# Nanobody variants against a Bacteroidota RING-type domain-containing protein

The target was a RING-type domain-containing protein from Bacteroidota, possibly a single domain of it.

Target sequence: MAEVRIACPKCDWEPDGKPYWSCTCGHVWNTFDTGGRCPACKKQWEWTQCVVHAGGCLAMSPHLDWYRGLDEWLEEEISKIEVIVETS

Starting nanobody, numbered sequentially along the chain: EVQLVESGGGLVQAGESLRLSCAASGSIDDYESMGWYRQPPGKQREGVAAINVQQGEDYAESVKGRFAISKANAKNTVYLQMNSLRPEDTAVYYCKVWLSRNDYWGQGTQVTVSS

Structure prediction before any mutation:
Amino acid sequence: MAEVRIACPKCDWEPDGKPYWSCTCGHVWNTFDTGGRCPACKKQWEWTQCVVHAGGCLAMSPHLDWYRGLDEWLEEEISKIEVIVETS
Amino acid sequence: EVQLVESGGGLVQAGESLRLSCAASGSIDDYESMGWYRQPPGKQREGVAAINVQQGEDYAESVKGRFAISKANAKNTVYLQMNSLRPEDTAVYYCKVWLSRNDYWGQGTQVTVSS
């Protein structure tokens, strides 16, 4: 069964649940709690800065690339739909 | 497009200081991340320090307390103050910025620290 985990696509640092990220509106939160959306002003952050002082790196990467195994998870879900169609 | 020009590298003795400059072709107020990477001889490029909109200043552990990143928006310039230099700080130092979904890199400036 495919799993999605959260890790930097460049250095594999896994966020620890702390709120390292600030929005331009001033709100500070854990961006992975909301899929990159600021809960205060609703701005969608398409890119996420890794955190070098917490053990990560300096890379800026697409927010979605942090969700490791996402493509594999999606392929598995699509194959379940294809199996249902073939058995009907 | 963003153009970046590094300067300030050179040959210094261990324990000395250098200040690197990175002059940008546009306003750095709009950059989402600005920072410095380095590539030591025979090794992979590694992150050193950055200023970014999502965290402020961030530093690699190996340079924390010795290096300080700063910017002068009026000059469109990012600086790296490097104090207490060690031979292992020897590397080509690259300025990098993140703007509009793209990384932009400088050409690099050599820093050599002799013991």

All structures were computed, and each effect on binding is a prediction from the modelled interface, not a measurement.

## 1. N52S

N52S, in CDR2, was expected to enhance affinity and became the parent. Asparagine and serine both rested against target Q49. The smaller side chain may have fitted more easily, but the contacts did not explain the gain.

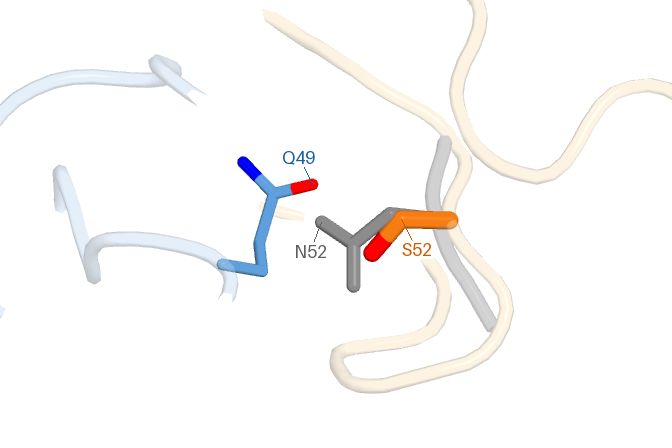
N52S beside target Q49, with the old side chain gray, the new one orange and target residues blue. These views use one predicted model apiece and draw its polar contacts as dashes; the description keeps to bonds found in a majority of the models.

## 2. S52D+D58E

With S52D+D58E, both in CDR2, predicted binding was much weaker. Binder S52 had touched target Q49, while binder D58 had hydrogen-bonded to the backbone of target V52 and H53 and to the H53 side chain. The variant could not be placed reliably. Either the new charge at 52 or the longer acid at 58 could have been responsible.

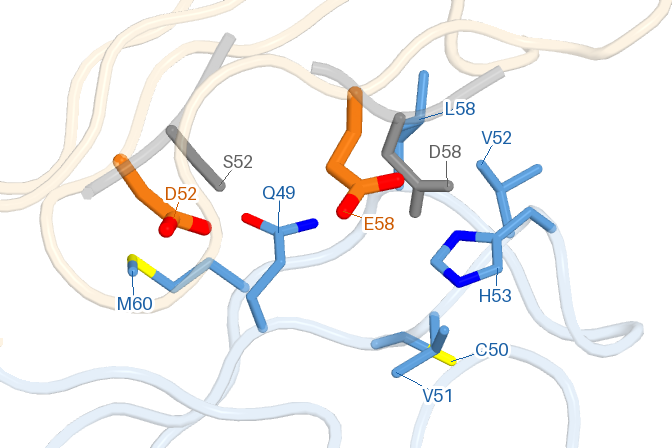
S52D+D58E near target Q49, V52 and H53.

## 3. D58Y

D58Y was predicted to bind far worse. No dependable binding mode emerged. A bulky ring probably could neither reproduce the aspartate's hydrogen bonds to target V52 and H53 nor fit in its place.

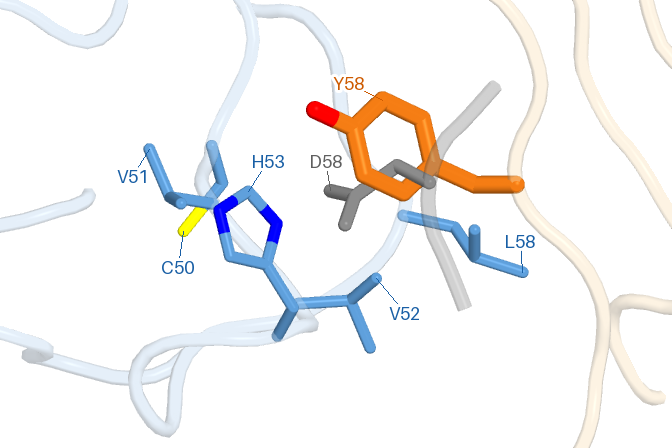
D58Y beside target V52, H53 and L58.

## 4. E32V+Q54S

Predicted affinity fell sharply with E32V+Q54S, and the modelled complex became uncertain. Binder E32, in CDR1, had only grazed target M60. Binder Q54, in CDR2, had lain against target W21, W45 and Q49, hydrogen-bonding to the backbone of W47 and Q49 and, through its own backbone, to S22. Shortening that well-connected residue was the likelier cause.

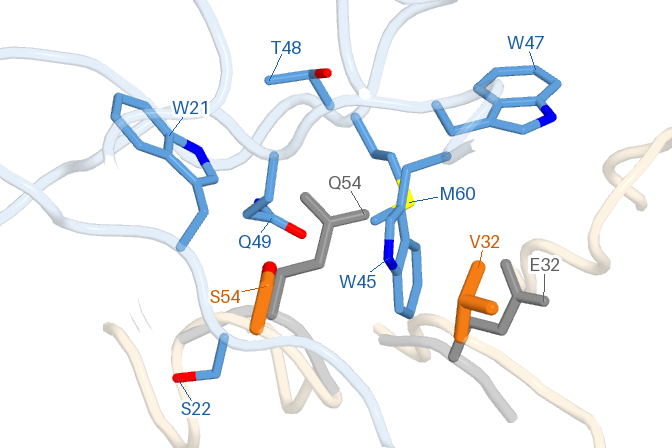
E32V+Q54S among target W21, W45, W47, Q49 and M60.

## 5. Q55L+D58L

Q55L+D58L, both in CDR2, was expected to help and became the parent. Binder L55 gave up the glutamine's hydrogen bond to the target Y20 backbone, kept target Q49 and V51, and reached W21. Binder L58 traded the aspartate's hydrogen bonds for close contact with target Q49, V52 and L58.

Binder S52 replaced S33 as a hydrogen-bond partner of target Q49, and framework Y37 lost touch with target L58. Covering nonpolar surface plausibly outweighed the lost bonds, though neither leucine could be credited alone.

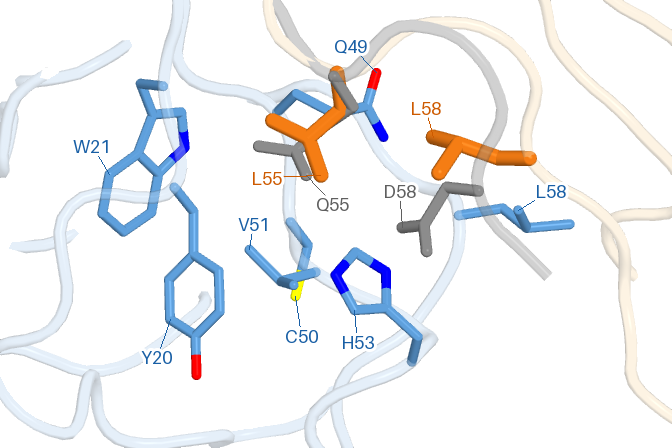
Q55L+D58L against target Y20, W21, Q49, V51 and L58.

## 6. Y59T+W98Y

Y59T+W98Y left predicted affinity about the same and was not kept. Binder position 59, in CDR2, stayed marginal near target V52. In CDR3, Y98 retained the tryptophan's contacts with target W47 and M60 and added S61, but lost a hydrogen bond to the M60 backbone. Binder V53 and Q54 gained contact with target W47, while Q54 lay less closely against target Q49. These shifts may have cancelled out.

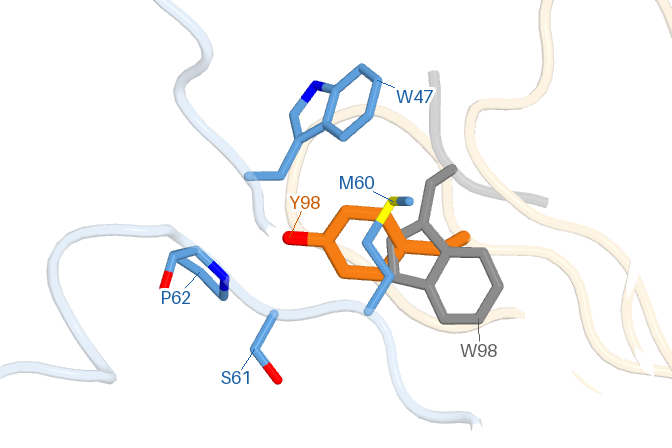
W98Y near target W47, M60 and S61.

## 7. Q54L

Q54L was expected to reduce affinity severely. The nanobody no longer had a convincing position on the target. Leucine is similar in size to glutamine but has no side-chain amide, suggesting that hydrogen bonds to the backbone of target W47 and Q49 mattered more than simply filling the space.

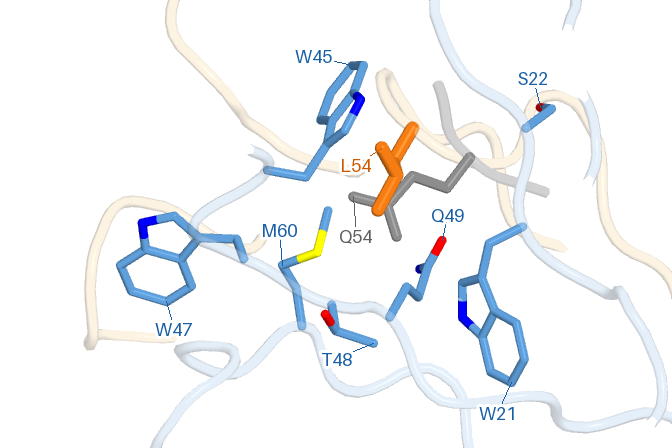
Q54L among target W21, S22, W45, W47 and Q49.

## 8. E32W

Predicted binding was weaker with E32W. In this parent the CDR1 glutamate had leaned on target M60, whereas the tryptophan made no consistent target contact. The large ring may have been unable to settle there.

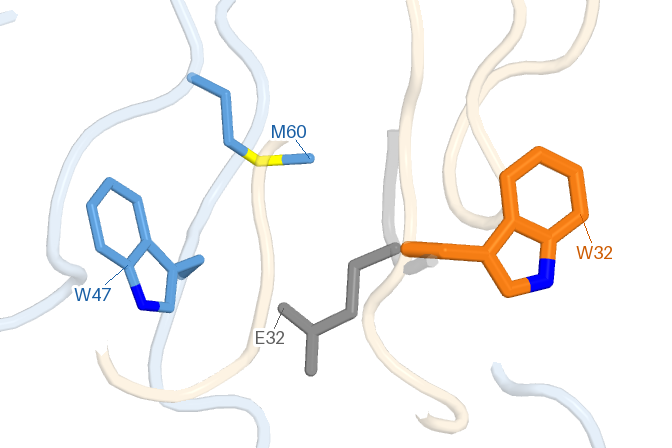
E32W near target W47 and M60.

## 9. L58W+Y59A

L58W+Y59A was predicted to bind much worse. Binder W58 kept target V52 and L58 but exchanged Q49 for H53, and A59 lost the tyrosine's faint contacts. Binder S52 and W98 loosened from target Q49 and W47, respectively, although binder S33 gained a hydrogen bond to Q49 and R101 reached W47. Together with D58Y, this suggested that large rings fit poorly at 58.

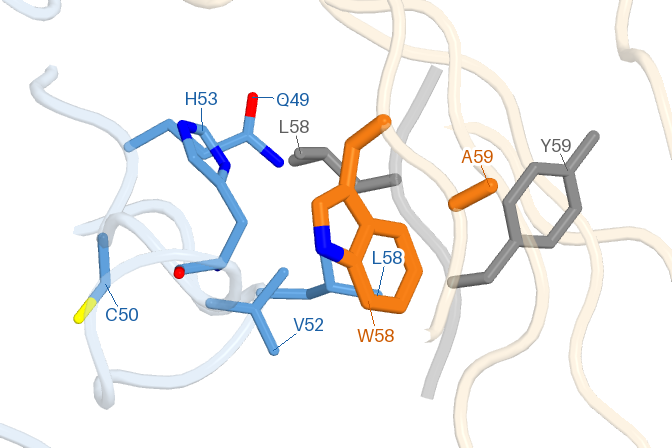
L58W+Y59A beside target Q49, V52, H53 and L58.

## 10. S33W+W98D

With S33W+W98D, predicted affinity rose, and the variant became the parent. In CDR1, S33 had touched only target M60. W33 kept that contact and added hydrogen bonds to target Q49 and the target L58 backbone. In CDR3, D98 only brushed target M60, giving up the tryptophan's hold on it and on W47. The new tryptophan may have more than replaced the old one, but the mutations were not tested separately.

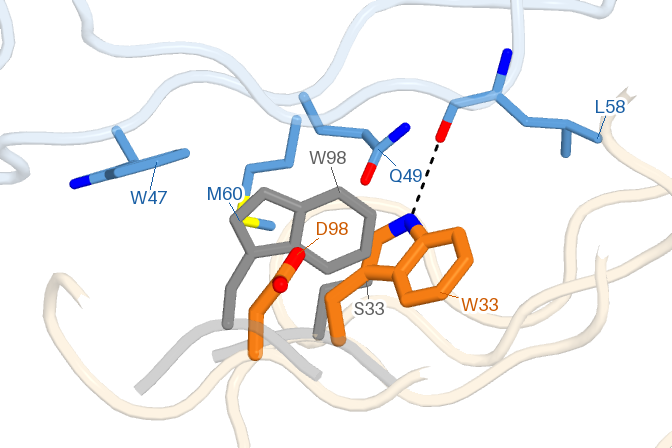
S33W+W98D around target W47, Q49, L58 and M60.

## 11. S100D

S100D made no appreciable difference to predicted binding and was dropped. Neither residue at this CDR3 position engaged the target consistently, which probably explained why the added charge was tolerated.

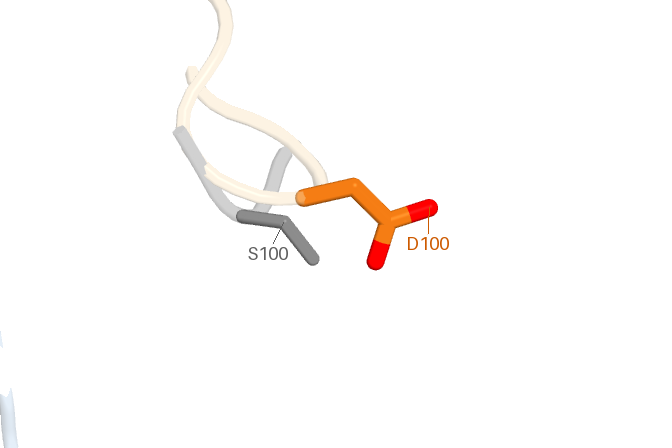
S100D, with no target residue close enough to be drawn.

## 12. E32L

Predicted affinity was essentially unchanged by E32L, so the parent stayed. The glutamate had skimmed target W45 and M60. Leucine sat more firmly against target W47 and M60, and binder Q54 also reached M60, but these added contacts brought no evident benefit.

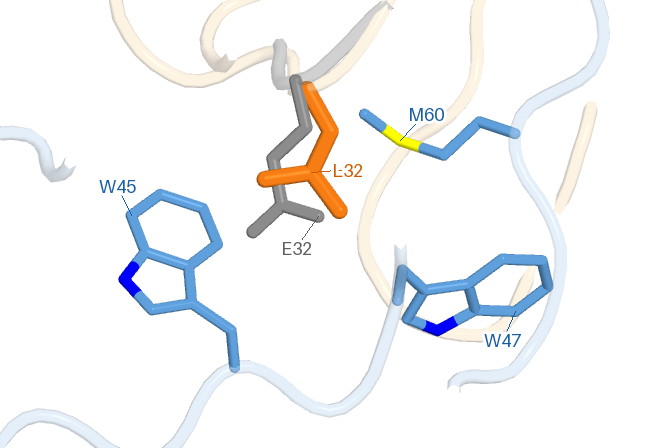
E32L beside target W45, W47 and M60.

## 13. L55G+Y59K

L55G+Y59K was expected to hurt badly and gave no trustworthy arrangement of the two proteins. Glycine removed the side chain covering target W21, Q49 and V51 and may have made CDR2 more flexible. That seemed likelier to matter than replacing the peripheral binder Y59, though the effects were not separated.

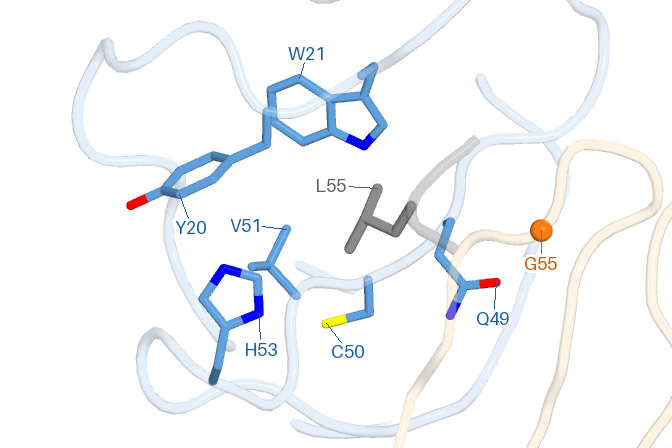
L55G laid onto the parent's pose, near target W21, Q49 and V51.

## 14. E32Y+L58D

Predicted binding was far weaker for E32Y+L58D. Binder Y32 lay against target W45 and M60. The restored D58 hydrogen-bonded to the target V52 backbone and touched target V52 and L58, but lost the leucine's contact with Q49 without recovering its earlier bonds to H53. Binder S52 also lost its hydrogen bond to target Q49. Weaker engagement of Q49 may have contributed, as may the ring at 32.

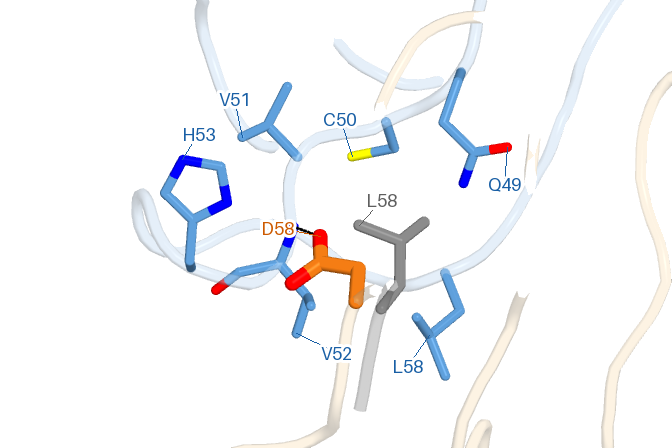
L58D beside target Q49, V52, H53 and L58.

## 15. L55T

L55T was expected to reduce affinity. Threonine still met target Q49 but no longer reached W21 or V51. This single mutation supported the idea that position 55 benefits from a longer nonpolar side chain spanning that patch.

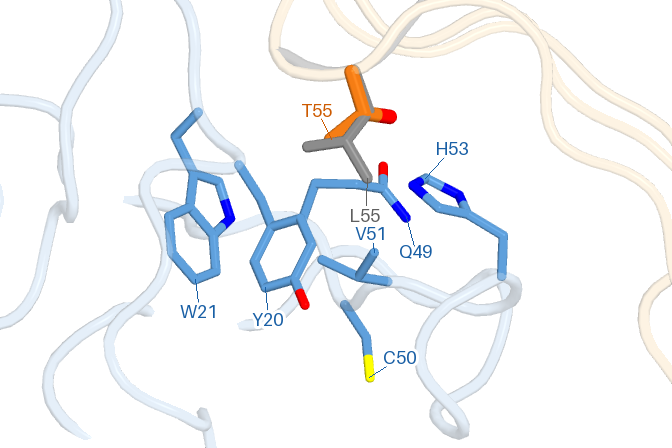
L55T near target W21, Q49 and V51.

## 16. S52N+L55R

Predicted affinity dropped steeply with S52N+L55R, and the binding mode was unresolved. The variant replaced the serine that hydrogen-bonded to target Q49 and put a long, charged residue where leucine had covered target W21 and V51. The starting design had accommodated N52, making arginine the stronger suspect.

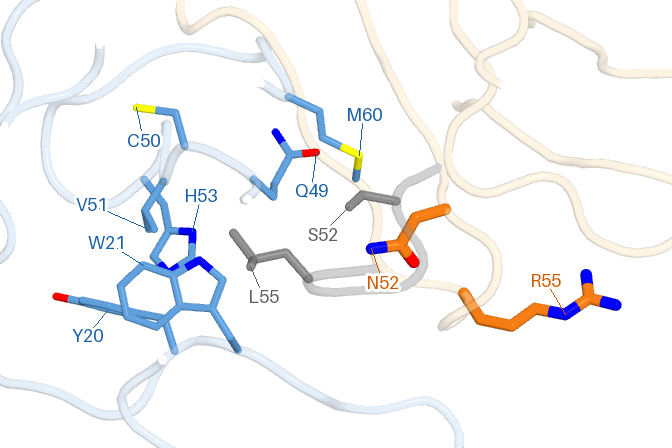
S52N+L55R laid onto the parent's pose, near target W21, Q49 and V51.

## 17. Q54K+R101S

Q54K+R101S was predicted to bind far worse, with no reliable placement on the target. Lysine cannot accept hydrogen bonds as the glutamine amide can, and it brought a charge to the site between target W21 and W45. In CDR3, serine removed binder R101's salt bridge to target E46. The cost of each change remained unknown.

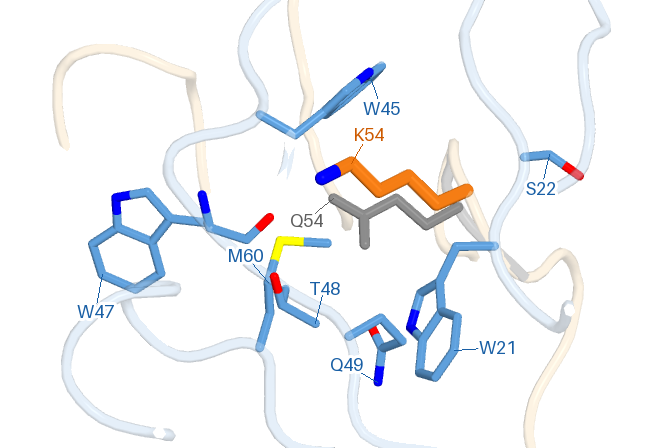
Q54K laid onto the parent's pose, among target W21, W45, W47 and Q49.

## 18. W33G+L58I

W33G+L58I was expected to hurt substantially. Binder G33 lost the tryptophan's hydrogen bonds to target Q49 and L58 and its contact with M60. Binder I58 kept target Q49 and L58 but missed V52. Removing the ring was the larger chemical change, although isoleucine's different branching may also have mattered.

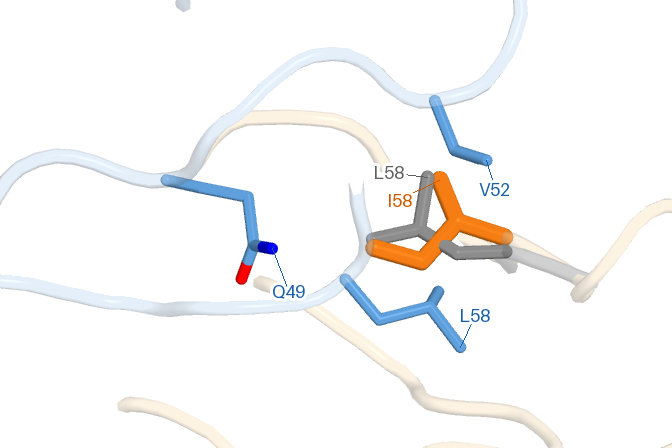
L58I beside target Q49, V52 and L58.

## 19. E32Y+L55Q

With E32Y+L55Q, predicted binding was much weaker and the interface could not be modelled with confidence. Glutamine returned a polar group to the patch at target W21 and V51, while tyrosine added bulk near target W45 and M60. Earlier designs had accommodated Q55 and E32Y was never tried alone, so the cause stayed ambiguous.

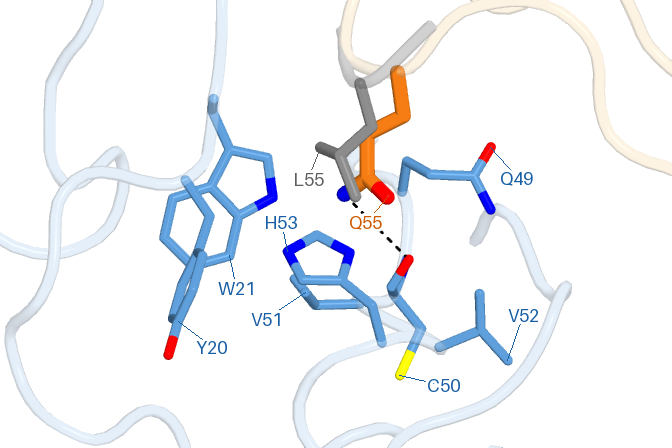
L55Q near target Y20, W21, Q49 and V51.

## Final design and target preferences

The best design was variant 10, carrying S33W+N52S+Q55L+D58L+W98D. It was predicted to bind far better than the starting nanobody, with a confidently modelled interface.

Final sequence: EVQLVESGGGLVQAGESLRLSCAASGSIDDYEWMGWYRQPPGKQREGVAAISVQLGELYAESVKGRFAISKANAKNTVYLQMNSLRPEDTAVYYCKVDLSRNDYWGQGTQVTVSS

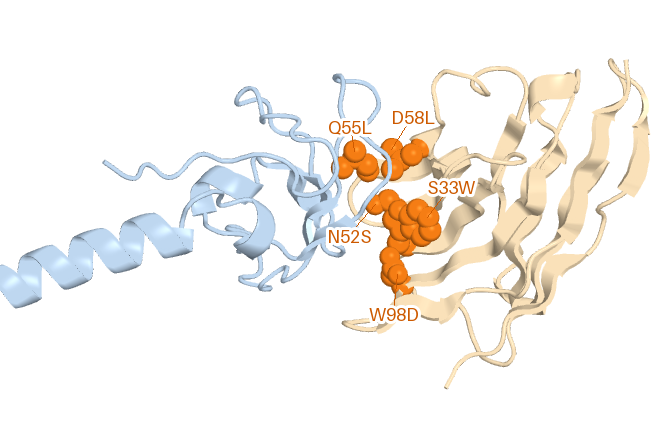
The final complex, with the target pale blue, the nanobody pale orange and side chains that differ from the start shown as orange spheres.

The predictions favored an interface carried by CDR2 and organized around target Q49. Binder position 54 called for glutamine, lying against target W21 and W45 and hydrogen-bonding to the target backbone. Every variant that replaced it fared far worse. Small, polar S52 suited target Q49, and V53 rested on target W45. Leucines were favored at 55, across target W21, Q49 and V51, and at 58, against target Q49, V52 and L58.

Outside CDR2, the predictions favored W33, introduced together with D98, as a link between target Q49, L58 and M60. Binder R101 supplied a salt bridge to target E46, though its value was never isolated. Positions 59, 98 and 100 tolerated some change, and 32 accepted leucine.

The predictions argued against replacing Q54, against short or polar residues at 55, and against large aromatic rings at 58 or 32. Variants with an acid at 52 or glycine at 33 also fared poorly, but each carried a second mutation.